# Antibody Fv design against a Burkholderiales DUF924 family protein

This site on a DUF924 family protein from Burkholderiales poses a mixed chemical problem. Its helices and loops present aromatic rings, proline and methionine among amides and basic side chains, so an antibody must cover nonpolar surface without stranding polar groups away from water.

Target sequence: MTRTEIEGALGSDVLDYWFADVDDSTQLGPQHPAFLRWNAKQPEVDSYIRERYSGLYGELQQLLQDGWQPGAVRDRLGAILVLDQFPRHMFRGLPKMYATDELARVLTLGTLETSVHRELPLAYAMFLYTPLMHSERVEDQQQMLALFGELRDAAKVKSPHNLQFFEMSYGYARRHLEIVERFGRFPHRNAVLGRTTTESEAVFLTEPNSSF

Starting Fv: VH: DVQLQESGPSLVKPSQTLSLTCSVTGDSIGIGFWSWIRKFPGNRLEYMGYVLGDRFIFYNPSLKSRISITRDTSKNQYYLDLNSVTTEDTATYYCANDGLKYWGQGTLVTVSA VL: DIVLTQSPATLSVTPGNSVSLSCRASQSVNKYLHWYQQKSHESPRLLIKYAKTLLSGIPSRFSGSGSGTDFTLSINSVETEDFGMYFCQQAYAMNWTFGGGTKLEIK

Predicted starting complex, target first:
Amino acid sequence: MTRTEIEGALGSDVLDYWFADVDDSTQLGPQHPAFLRWNAKQPEVDSYIRERYSGLYGELQQLLQDGWQPGAVRDRLGAILVLDQFPRHMFRGLPKMYATDELARVLTLGTLETSVHRELPLAYAMFLYTPLMHSERVEDQQQMLALFGELRDAAKVKSPHNLQFFEMSYGYARRHLEIVERFGRFPHRNAVLGRTTTESEAVFLTEPNSSF
Amino acid sequence: DVQLQESGPSLVKPSQTLSLTCSVTGDSIGIGFWSWIRKFPGNRLEYMGYVLGDRFIFYNPSLKSRISITRDTSKNQYYLDLNSVTTEDTATYYCANDGLKYWGQGTLVTVSA
Amino acid sequence: DIVLTQSPATLSVTPGNSVSLSCRASQSVNKYLHWYQQKSHESPRLLIKYAKTLLSGIPSRFSGSGSGTDFTLSINSVETEDFGMYFCQQAYAMNWTFGGGTKLEIK
Repeated sequence: MTRTEIEGALGSDVLDYWFADVDDSTQLGPQHPAFLRWNAKQPEVDSYIRERYSGLYGELQQLLQDGWQPGAVRDRLGAILVLDQFPRHMFRGLPKMYATDELARVLTLGTLETSVHRELPLAYAMFLYTPLMHSERVEDQQQMLALFGELRDAAKVKSPHNLQFFEMSYGYARRHLEIVERFGRFPHRNAVLGRTTTESEAVFLTEPNSSF
Repeated sequence: DVQLQESGPSLVKPSQTLSLTCSVTGDSIGIGFWSWIRKFPGNRLEYMGYVLGDRFIFYNPSLKSRISITRDTSKNQYYLDLNSVTTEDTATYYCANDGLKYWGQGTLVTVSA
Repeated sequence: DIVLTQSPATLSVTPGNSVSLSCRASQSVNKYLHWYQQKSHESPRLLIKYAKTLLSGIPSRFSGSGSGTDFTLSINSVETEDFGMYFCQQAYAMNWTFGGGTKLEIK
């Protein structure tokens, strides 16, 4: 693909697939197709993303390694989805599902510095922030939780019919911070990453809600 | 075919915790929606909450401070805990999945001194 | 919360006649409205999903219509096995809610 084709795919095709018609007026309930795509771990979603976006994933990695970065906020979000969300579908259960988390994290931090993310619909911004939720760095987790708090607060005004969705998302975000504060990492990743599980982590992994 | 079966006490005293188990066969509770619903005397149904795999937990706001829904994927079971029960919590309790397509048989729980 | 109001509360019918059961939502639920039947001593049974889609194995005399706020469950030529409670349920919002039910009984 040419560079222009990659930019077009990131800011248009990727976002159109992931979000469909979602905007701040959309009711995000548990049977909405976008909600299910994001949260339900459907095998057909994994297969679709693998078939459609594996090529873009590889080409995007190469462009970023060569020093290119997307400019527009929509293109940045598309890149973040391809690097952060899509590997969790394409490589589920493999170490490779985490391999581009750092690239996504850097794009998120760079975008936050410009404040252009505040122009996005709230659900879009939530996914822009998600690379920080996936970070094993406490500082990123703390910043992430503050950002998810801002989403919840903005929903009271811009999207009040979705306040329960953003409250639930904030609770999910807080769970991530609590785990990283306790262990300095996500113990549920240990087996996939070949990391030795400590005694305290082994006890934790028997508890409800110990993984994501 | 998916089958769900509720188990737990049929009688609970006021102020205690009501604890129920849903045992599932024919599908993994690690994927999809797994819910608790109750039916009061007089045929009123109330959606209590759900777990969505290992990602989200939703509770009916009317129950938020008293309810806990948890799961154990190794046993393919999920659980309801309802704290500080009163006689108003007397109901038939159902577990259900997949947009409430599959339901357990239900278990009557009476809250009485 | 989205309130679902079912009417009538009780509907008496002679077998062979047709009936319509109403469900009105306090705000739009789009197509995310489902219908359940519950007979005495049984669990609820999903009949119709997304307002209009009949589940496999449900008799074709059942049908659903409507969108937004006004929904109807129709039963053409009621059979004796159809008597019981009927509930509508919305799955549009995060907090799923049920209607109060309509009891379908023999006249």

Every structure and outcome here comes from computation, and none was measured. Numbering is sequential along each chain and follows no antibody scheme. Antibody residues are marked heavy-chain or light-chain, and all others belong to the target.

Candidate 1. Heavy-chain Gly99Arg with light-chain Tyr32Asn/Tyr92Glu ranks far lower than the starting design. The original tyrosines lie against Gln31 and Gln27, and the glycine only grazes Gln31. Losing two rings while adding two charges may be too much for this loop, but the complex is too uncertain to show new contacts.

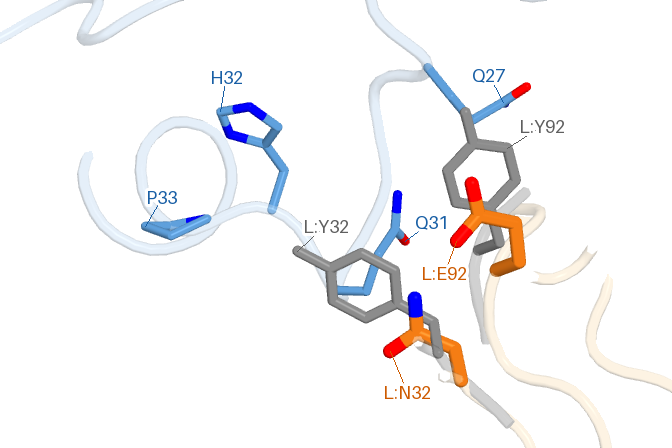
Light-chain Tyr32Asn/Tyr92Glu near target Gln27 and Gln31, with old side chains gray, new ones orange and target residues blue. Here and below, any dashes link polar atoms that lie close in one sampled model; only those that persist from model to model count as bonds in the text.

Candidate 2. Heavy-chain Asp54Glu/Arg55Tyr/Phe56Tyr with light-chain His34Gly is a large predicted loss. The replaced residues supply a salt bridge to Lys41, hydrogen bonds to Tyr172 and Gln31, and packing around Asn39 and Met168. No reliable placement emerges, so the damage cannot be traced to one substitution.

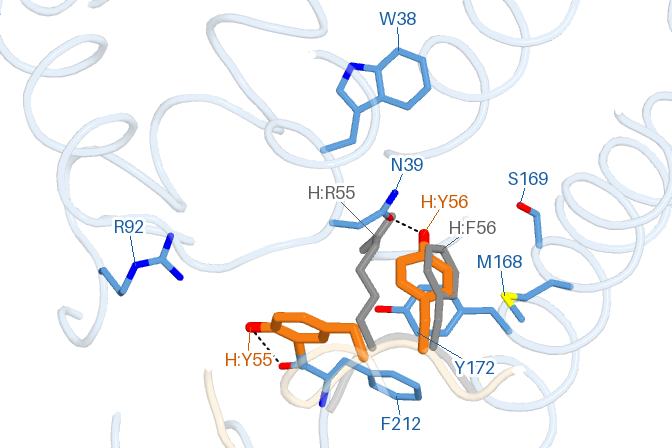
Heavy-chain Arg55Tyr/Phe56Tyr near target Asn39, Met168 and Tyr172.

Candidate 3. Heavy-chain Phe33Tyr/Gly99Gln with light-chain Tyr50Phe/Tyr92Phe is predicted to be neutral, and the starting design stays. The new tyrosine gains a hydrogen bond to the Pro30 backbone but loses Phe35, while the glutamine finds no steady partner. Both new phenylalanines retain the packing against Gln31 and Gln27, suggesting that the hydroxyls they lack are dispensable here.

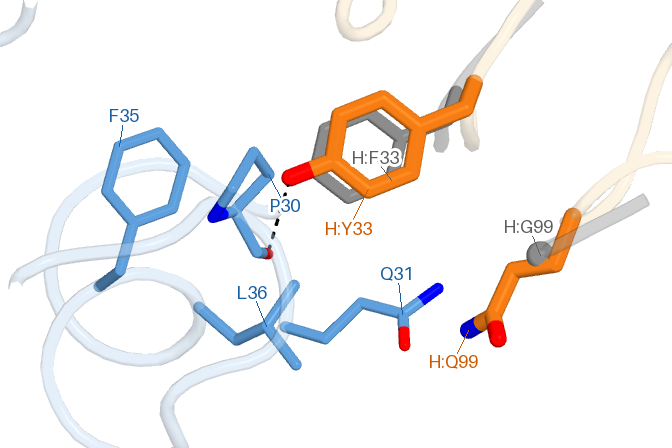
Heavy-chain Phe33Tyr/Gly99Gln beside target Pro30, Gln31 and Leu36.

Candidate 4. Heavy-chain Gly32Asp/Asp54Pro/Arg55Lys outperforms the start in silico and becomes the running best. The proline gives up the Lys41 salt bridge but rests against Tyr172 and Phe212, and its backbone hydrogen-bonds to Arg175. The lysine bonds to Ser169, replacing the arginine's bond to Tyr172, while the new aspartate has no lasting contact. Proline may stiffen the loop in a useful shape, though its share is not isolated.

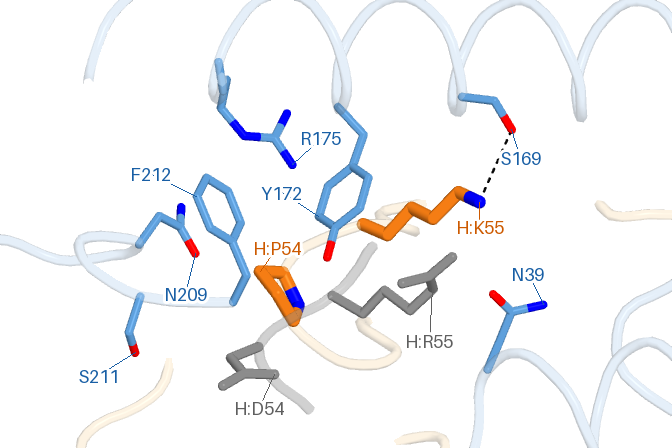
Heavy-chain Asp54Pro/Arg55Lys with target Ser169, Tyr172, Arg175 and Phe212.

Candidate 5. Heavy-chain Phe58Lys is predicted to be strongly deleterious. The phenylalanine merely brushes Gln164, and the lysine variant cannot be placed with confidence, so direct contacts do not explain the loss. The ring may instead support neighbouring antibody loops.

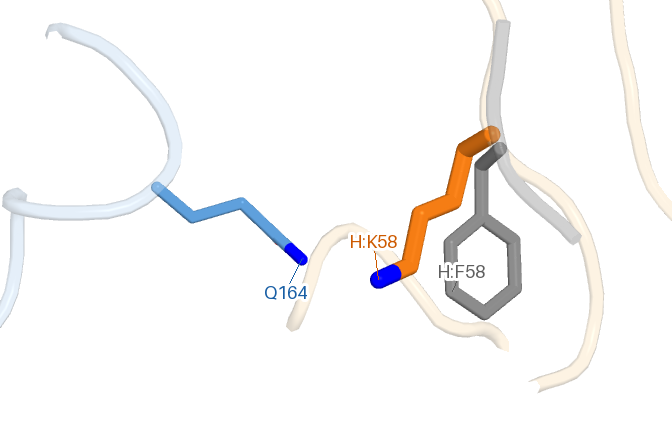
Heavy-chain Phe58Lys beside target Gln164.

Candidate 6. Heavy-chain Ile31Val/Phe56Tyr/Gly99Leu with light-chain Tyr92Phe underperforms by a wide margin in silico. The tyrosine keeps the old ring's contacts and adds a hydrogen bond to Asn39, the leucine reaches Gln31, and the phenylalanine's backbone bonds to Gln27. However, the valine loses Ala40, and heavy-chain Phe33, Pro54 and Lys55 lose Leu36 packing, Tyr172 packing and the Ser169 bond, respectively. These scattered losses appear to outweigh the additions.

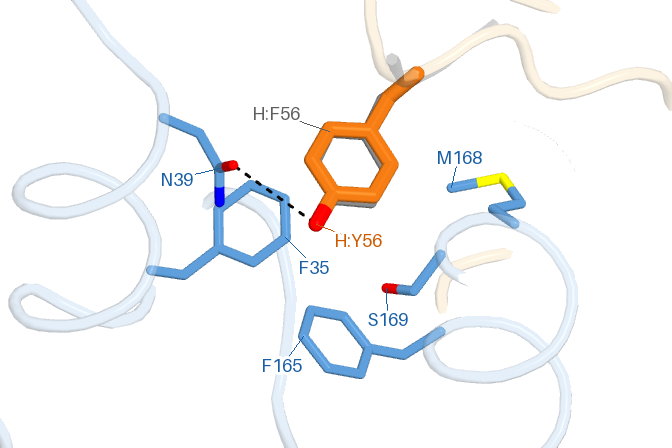
Heavy-chain Phe56Tyr among target Phe35, Asn39, Phe165 and Met168.

Candidate 7. Light-chain Met94Phe brings a predicted gain and is carried forward. In the running best, methionine touches Phe35, Gln164 and Met168. Phenylalanine keeps these and adds Pro30 and Phe165. As the only substitution, it earns the credit, probably because a broad, rigid ring fills this largely nonpolar patch better than a flexible chain.

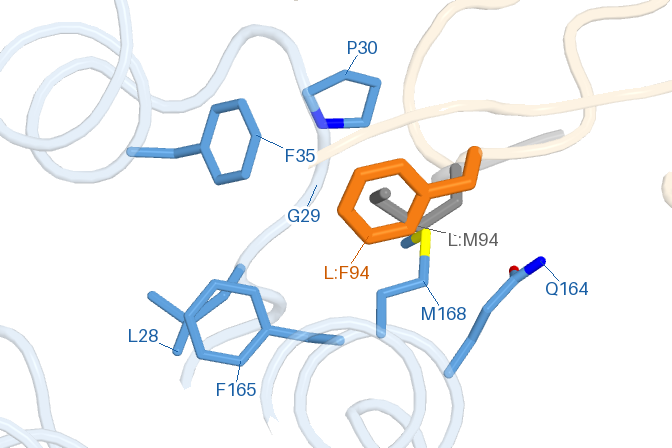
Light-chain Met94Phe among target Pro30, Phe35, Phe165 and Met168.

Candidate 8. Heavy-chain Leu52Tyr/Phe58Met with light-chain Tyr32Asn/Trp96Gln is predicted to be harmless but no better, and is not kept. The new tyrosine bonds to the Ala40 backbone, and methionine settles against Gln164 and Met168. Asparagine trades packing against Gln31 and His32 for a Gln31 hydrogen bond, while glutamine keeps Pro30 but loses Gln31. Gains and losses may cancel.

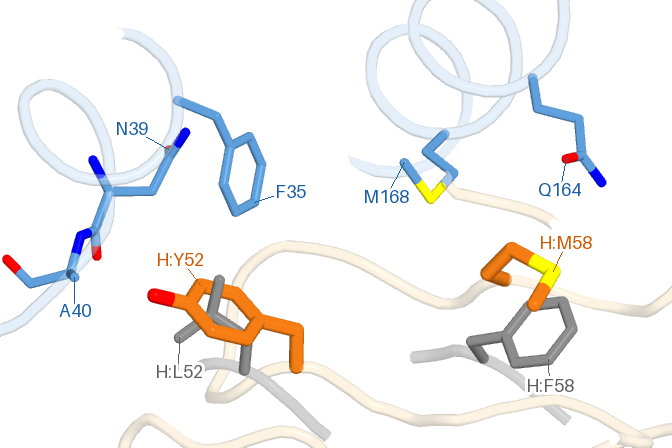
Heavy-chain Leu52Tyr/Phe58Met near target Phe35, Ala40, Gln164 and Met168.

Candidate 9. With heavy-chain Phe56Leu/Phe58Gln and light-chain Tyr32Val/Ala91Arg, the design ranks much lower. Leucine no longer reaches Asn39 or Phe165, and valine loses His32. Arginine still meets Gln31, but the bond from light-chain His34 to that residue disappears. New hydrogen bonds, including the glutamine's to Gln164, seem a poor exchange for aromatic surface.

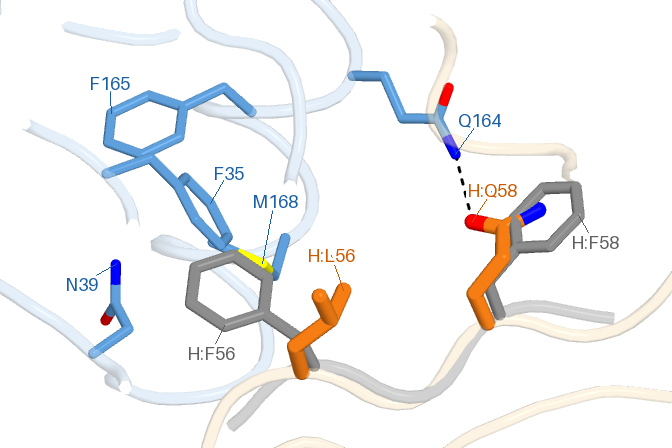
Heavy-chain Phe56Leu/Phe58Gln near target Phe35, Gln164 and Phe165.

Candidate 10. Heavy-chain Ile31Asp with light-chain Ala93Val is predicted to be beneficial and becomes the running best. Aspartate preserves the Ala40 contact and the backbone bond to Lys41, and now also packs against that lysine, which gains a salt bridge from heavy-chain Asp27. The valine, like the alanine, hardly meets the target. Acidity near Lys41 is a plausible explanation, although neither substitution is tested alone.

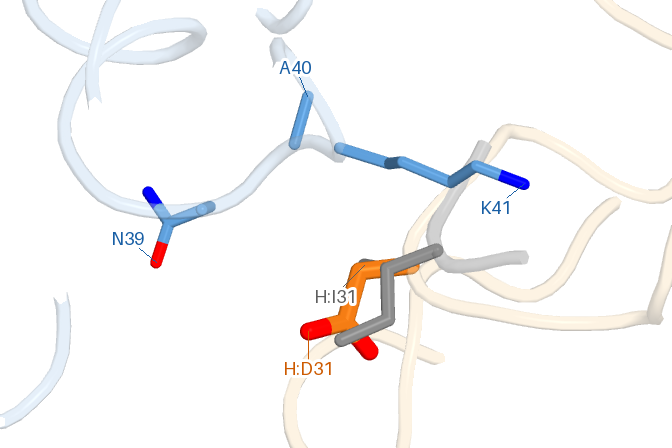
Heavy-chain Ile31Asp beside target Asn39, Ala40 and Lys41.

Candidate 11. Heavy-chain Asp31Ile with light-chain Phe94Gln underperforms in silico. Glutamine holds none of the ring's contacts, and the antibody shifts on the target. Isoleucine meets Gln42 in place of Ala40 and Lys41, and the salt bridge from heavy-chain Asp27 goes. Vacating the nonpolar patch is the likelier cause, given candidate 7.

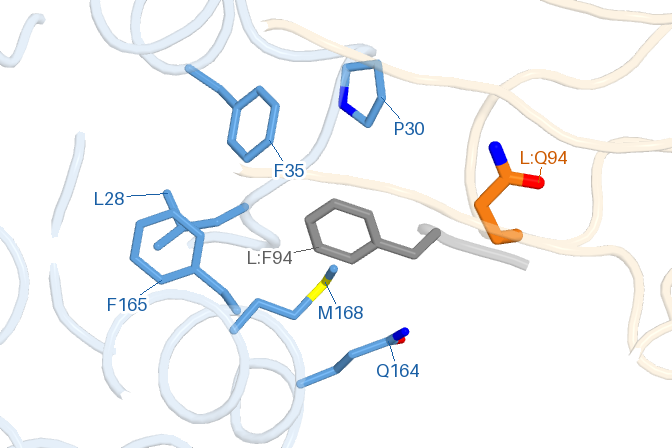
Light-chain Phe94Gln among target Pro30, Phe35, Phe165 and Met168.

Candidate 12. Heavy-chain Phe58Glu with light-chain Tyr32Gly is predicted to be very harmful. Glutamate only skims Gln164, where the ring now packs, and glycine abandons Gln31 and His32. Gln31 also loses its bond from light-chain His34 and its packing with light-chain Tyr50. Either substitution could be responsible.

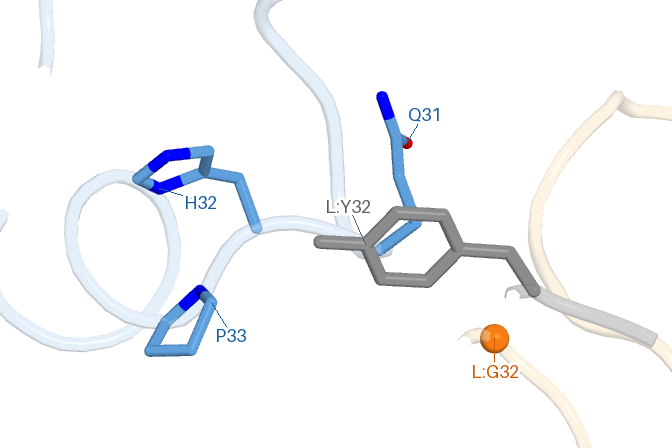
Light-chain Tyr32Gly beside target Gln31, His32 and Pro33.

Candidate 13. Heavy-chain Asp31Ile/Leu52Val with light-chain Asn30Asp/Trp96Phe ranks higher, and all four substitutions are kept. The smaller valine retains Phe35, Asn39 and Ala40, and phenylalanine retains Pro30, while light-chain position 30 still has no steady contact. Isoleucine again turns to Gln42, but heavy-chain Asp32 takes over packing against Ala40 and Lys41 and forms a backbone bond with Ala40. That handover may offset losing the heavy-chain Asp27 salt bridge and the light-chain His34 hydrogen bond.

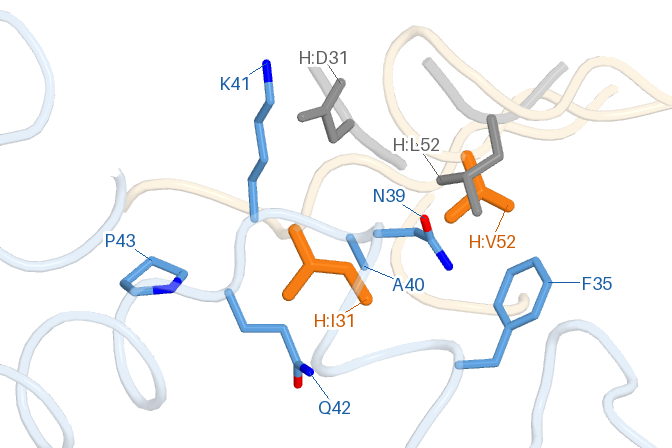
Heavy-chain Asp31Ile/Leu52Val near target Phe35, Ala40, Lys41 and Gln42.

Candidate 14. Heavy-chain Phe33Leu/Val52Ile with light-chain Val93Thr/Phe96Pro gives a predicted loss. Leucine leaves Pro30 and Leu36 for Gln31, and proline loses Pro30, so two rings vanish from that residue. Heavy-chain Asp32 also loses its Ala40 bond. New contacts, including isoleucine with Pro30 and threonine with Gln27, apparently do not compensate.

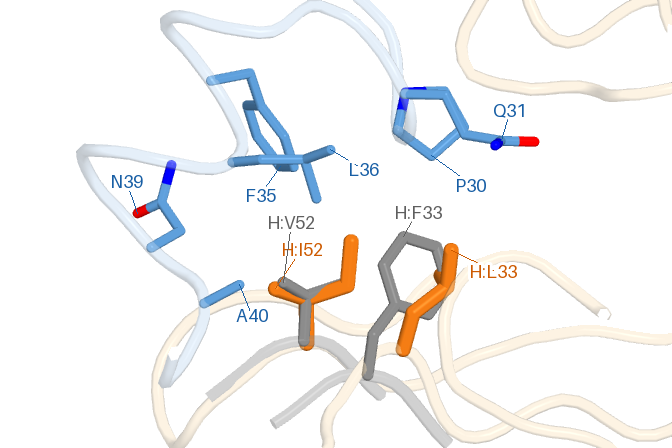
Heavy-chain Phe33Leu/Val52Ile near target Pro30, Phe35 and Leu36.

Candidate 15. Light-chain Tyr32Asp is predicted to be deleterious. Aspartate keeps none of the tyrosine's packing against Gln31 and His32. Elsewhere, heavy-chain Asp32 loses its Ala40 bond and a salt bridge to Lys41. The similarly sized asparagine still engages Gln31 in candidate 8, so charge may matter as well as the missing ring.

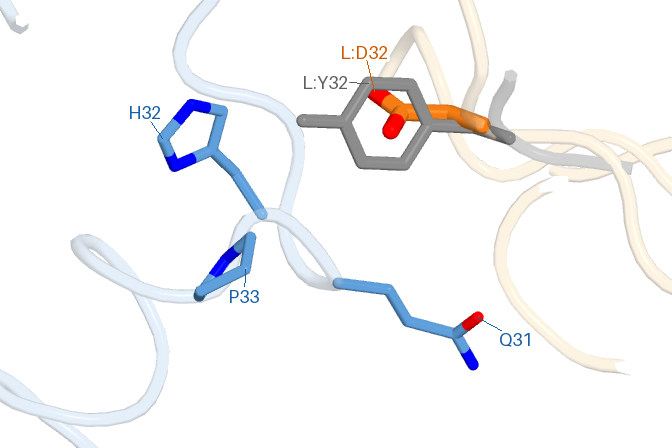
Light-chain Tyr32Asp beside target Gln31, His32 and Pro33.

Candidate 13 is the overall best, ranking far higher than the start with a confidently predicted interface. It carries heavy-chain Gly32Asp/Leu52Val/Asp54Pro/Arg55Lys and light-chain Asn30Asp/Ala93Val/Met94Phe/Trp96Phe.

Final Fv: VH: DVQLQESGPSLVKPSQTLSLTCSVTGDSIGIDFWSWIRKFPGNRLEYMGYVVGPKFIFYNPSLKSRISITRDTSKNQYYLDLNSVTTEDTATYYCANDGLKYWGQGTLVTVSA VL: DIVLTQSPATLSVTPGNSVSLSCRASQSVDKYLHWYQQKSHESPRLLIKYAKTLLSGIPSRFSGSGSGTDFTLSINSVETEDFGMYFCQQAYVFNFTFGGGTKLEIK

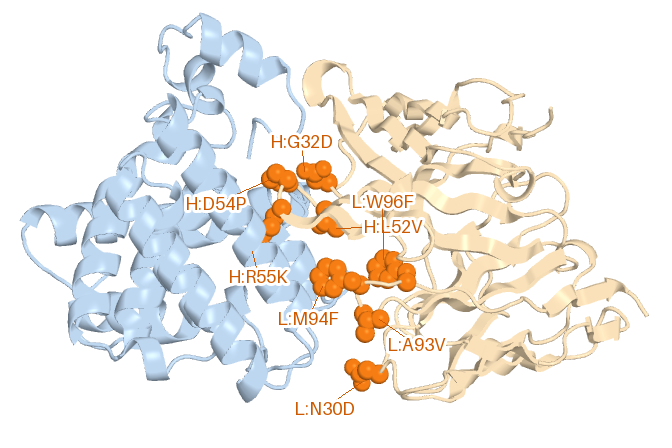
The final complex, with the target pale blue, the antibody pale orange and side chains that differ from the start as orange spheres.

The predictions favor aromatic cover for the target's nonpolar surface. Light-chain Phe94, the best-supported gain, shares Phe35, Phe165 and Met168 with heavy-chain Phe56. Heavy-chain Phe33 and Tyr50 join light-chain Phe96 around Pro30, and a modest aliphatic side chain suffices at heavy-chain position 52. Light-chain Tyr32, Tyr50 and Tyr92 cover the loop bearing Gln27 and Gln31.

At the polar edges, the predictions favor an acidic heavy-chain residue near Lys41, with heavy-chain Pro54 and Lys55 facing Ser169, Tyr172 and Arg175, though this evidence comes from grouped substitutions. They disfavor lysine at heavy-chain position 58 and aspartate at light-chain position 32. Less directly, they also weigh against stripping rings from Pro30 or the Phe35 patch, even when new hydrogen bonds appear in return.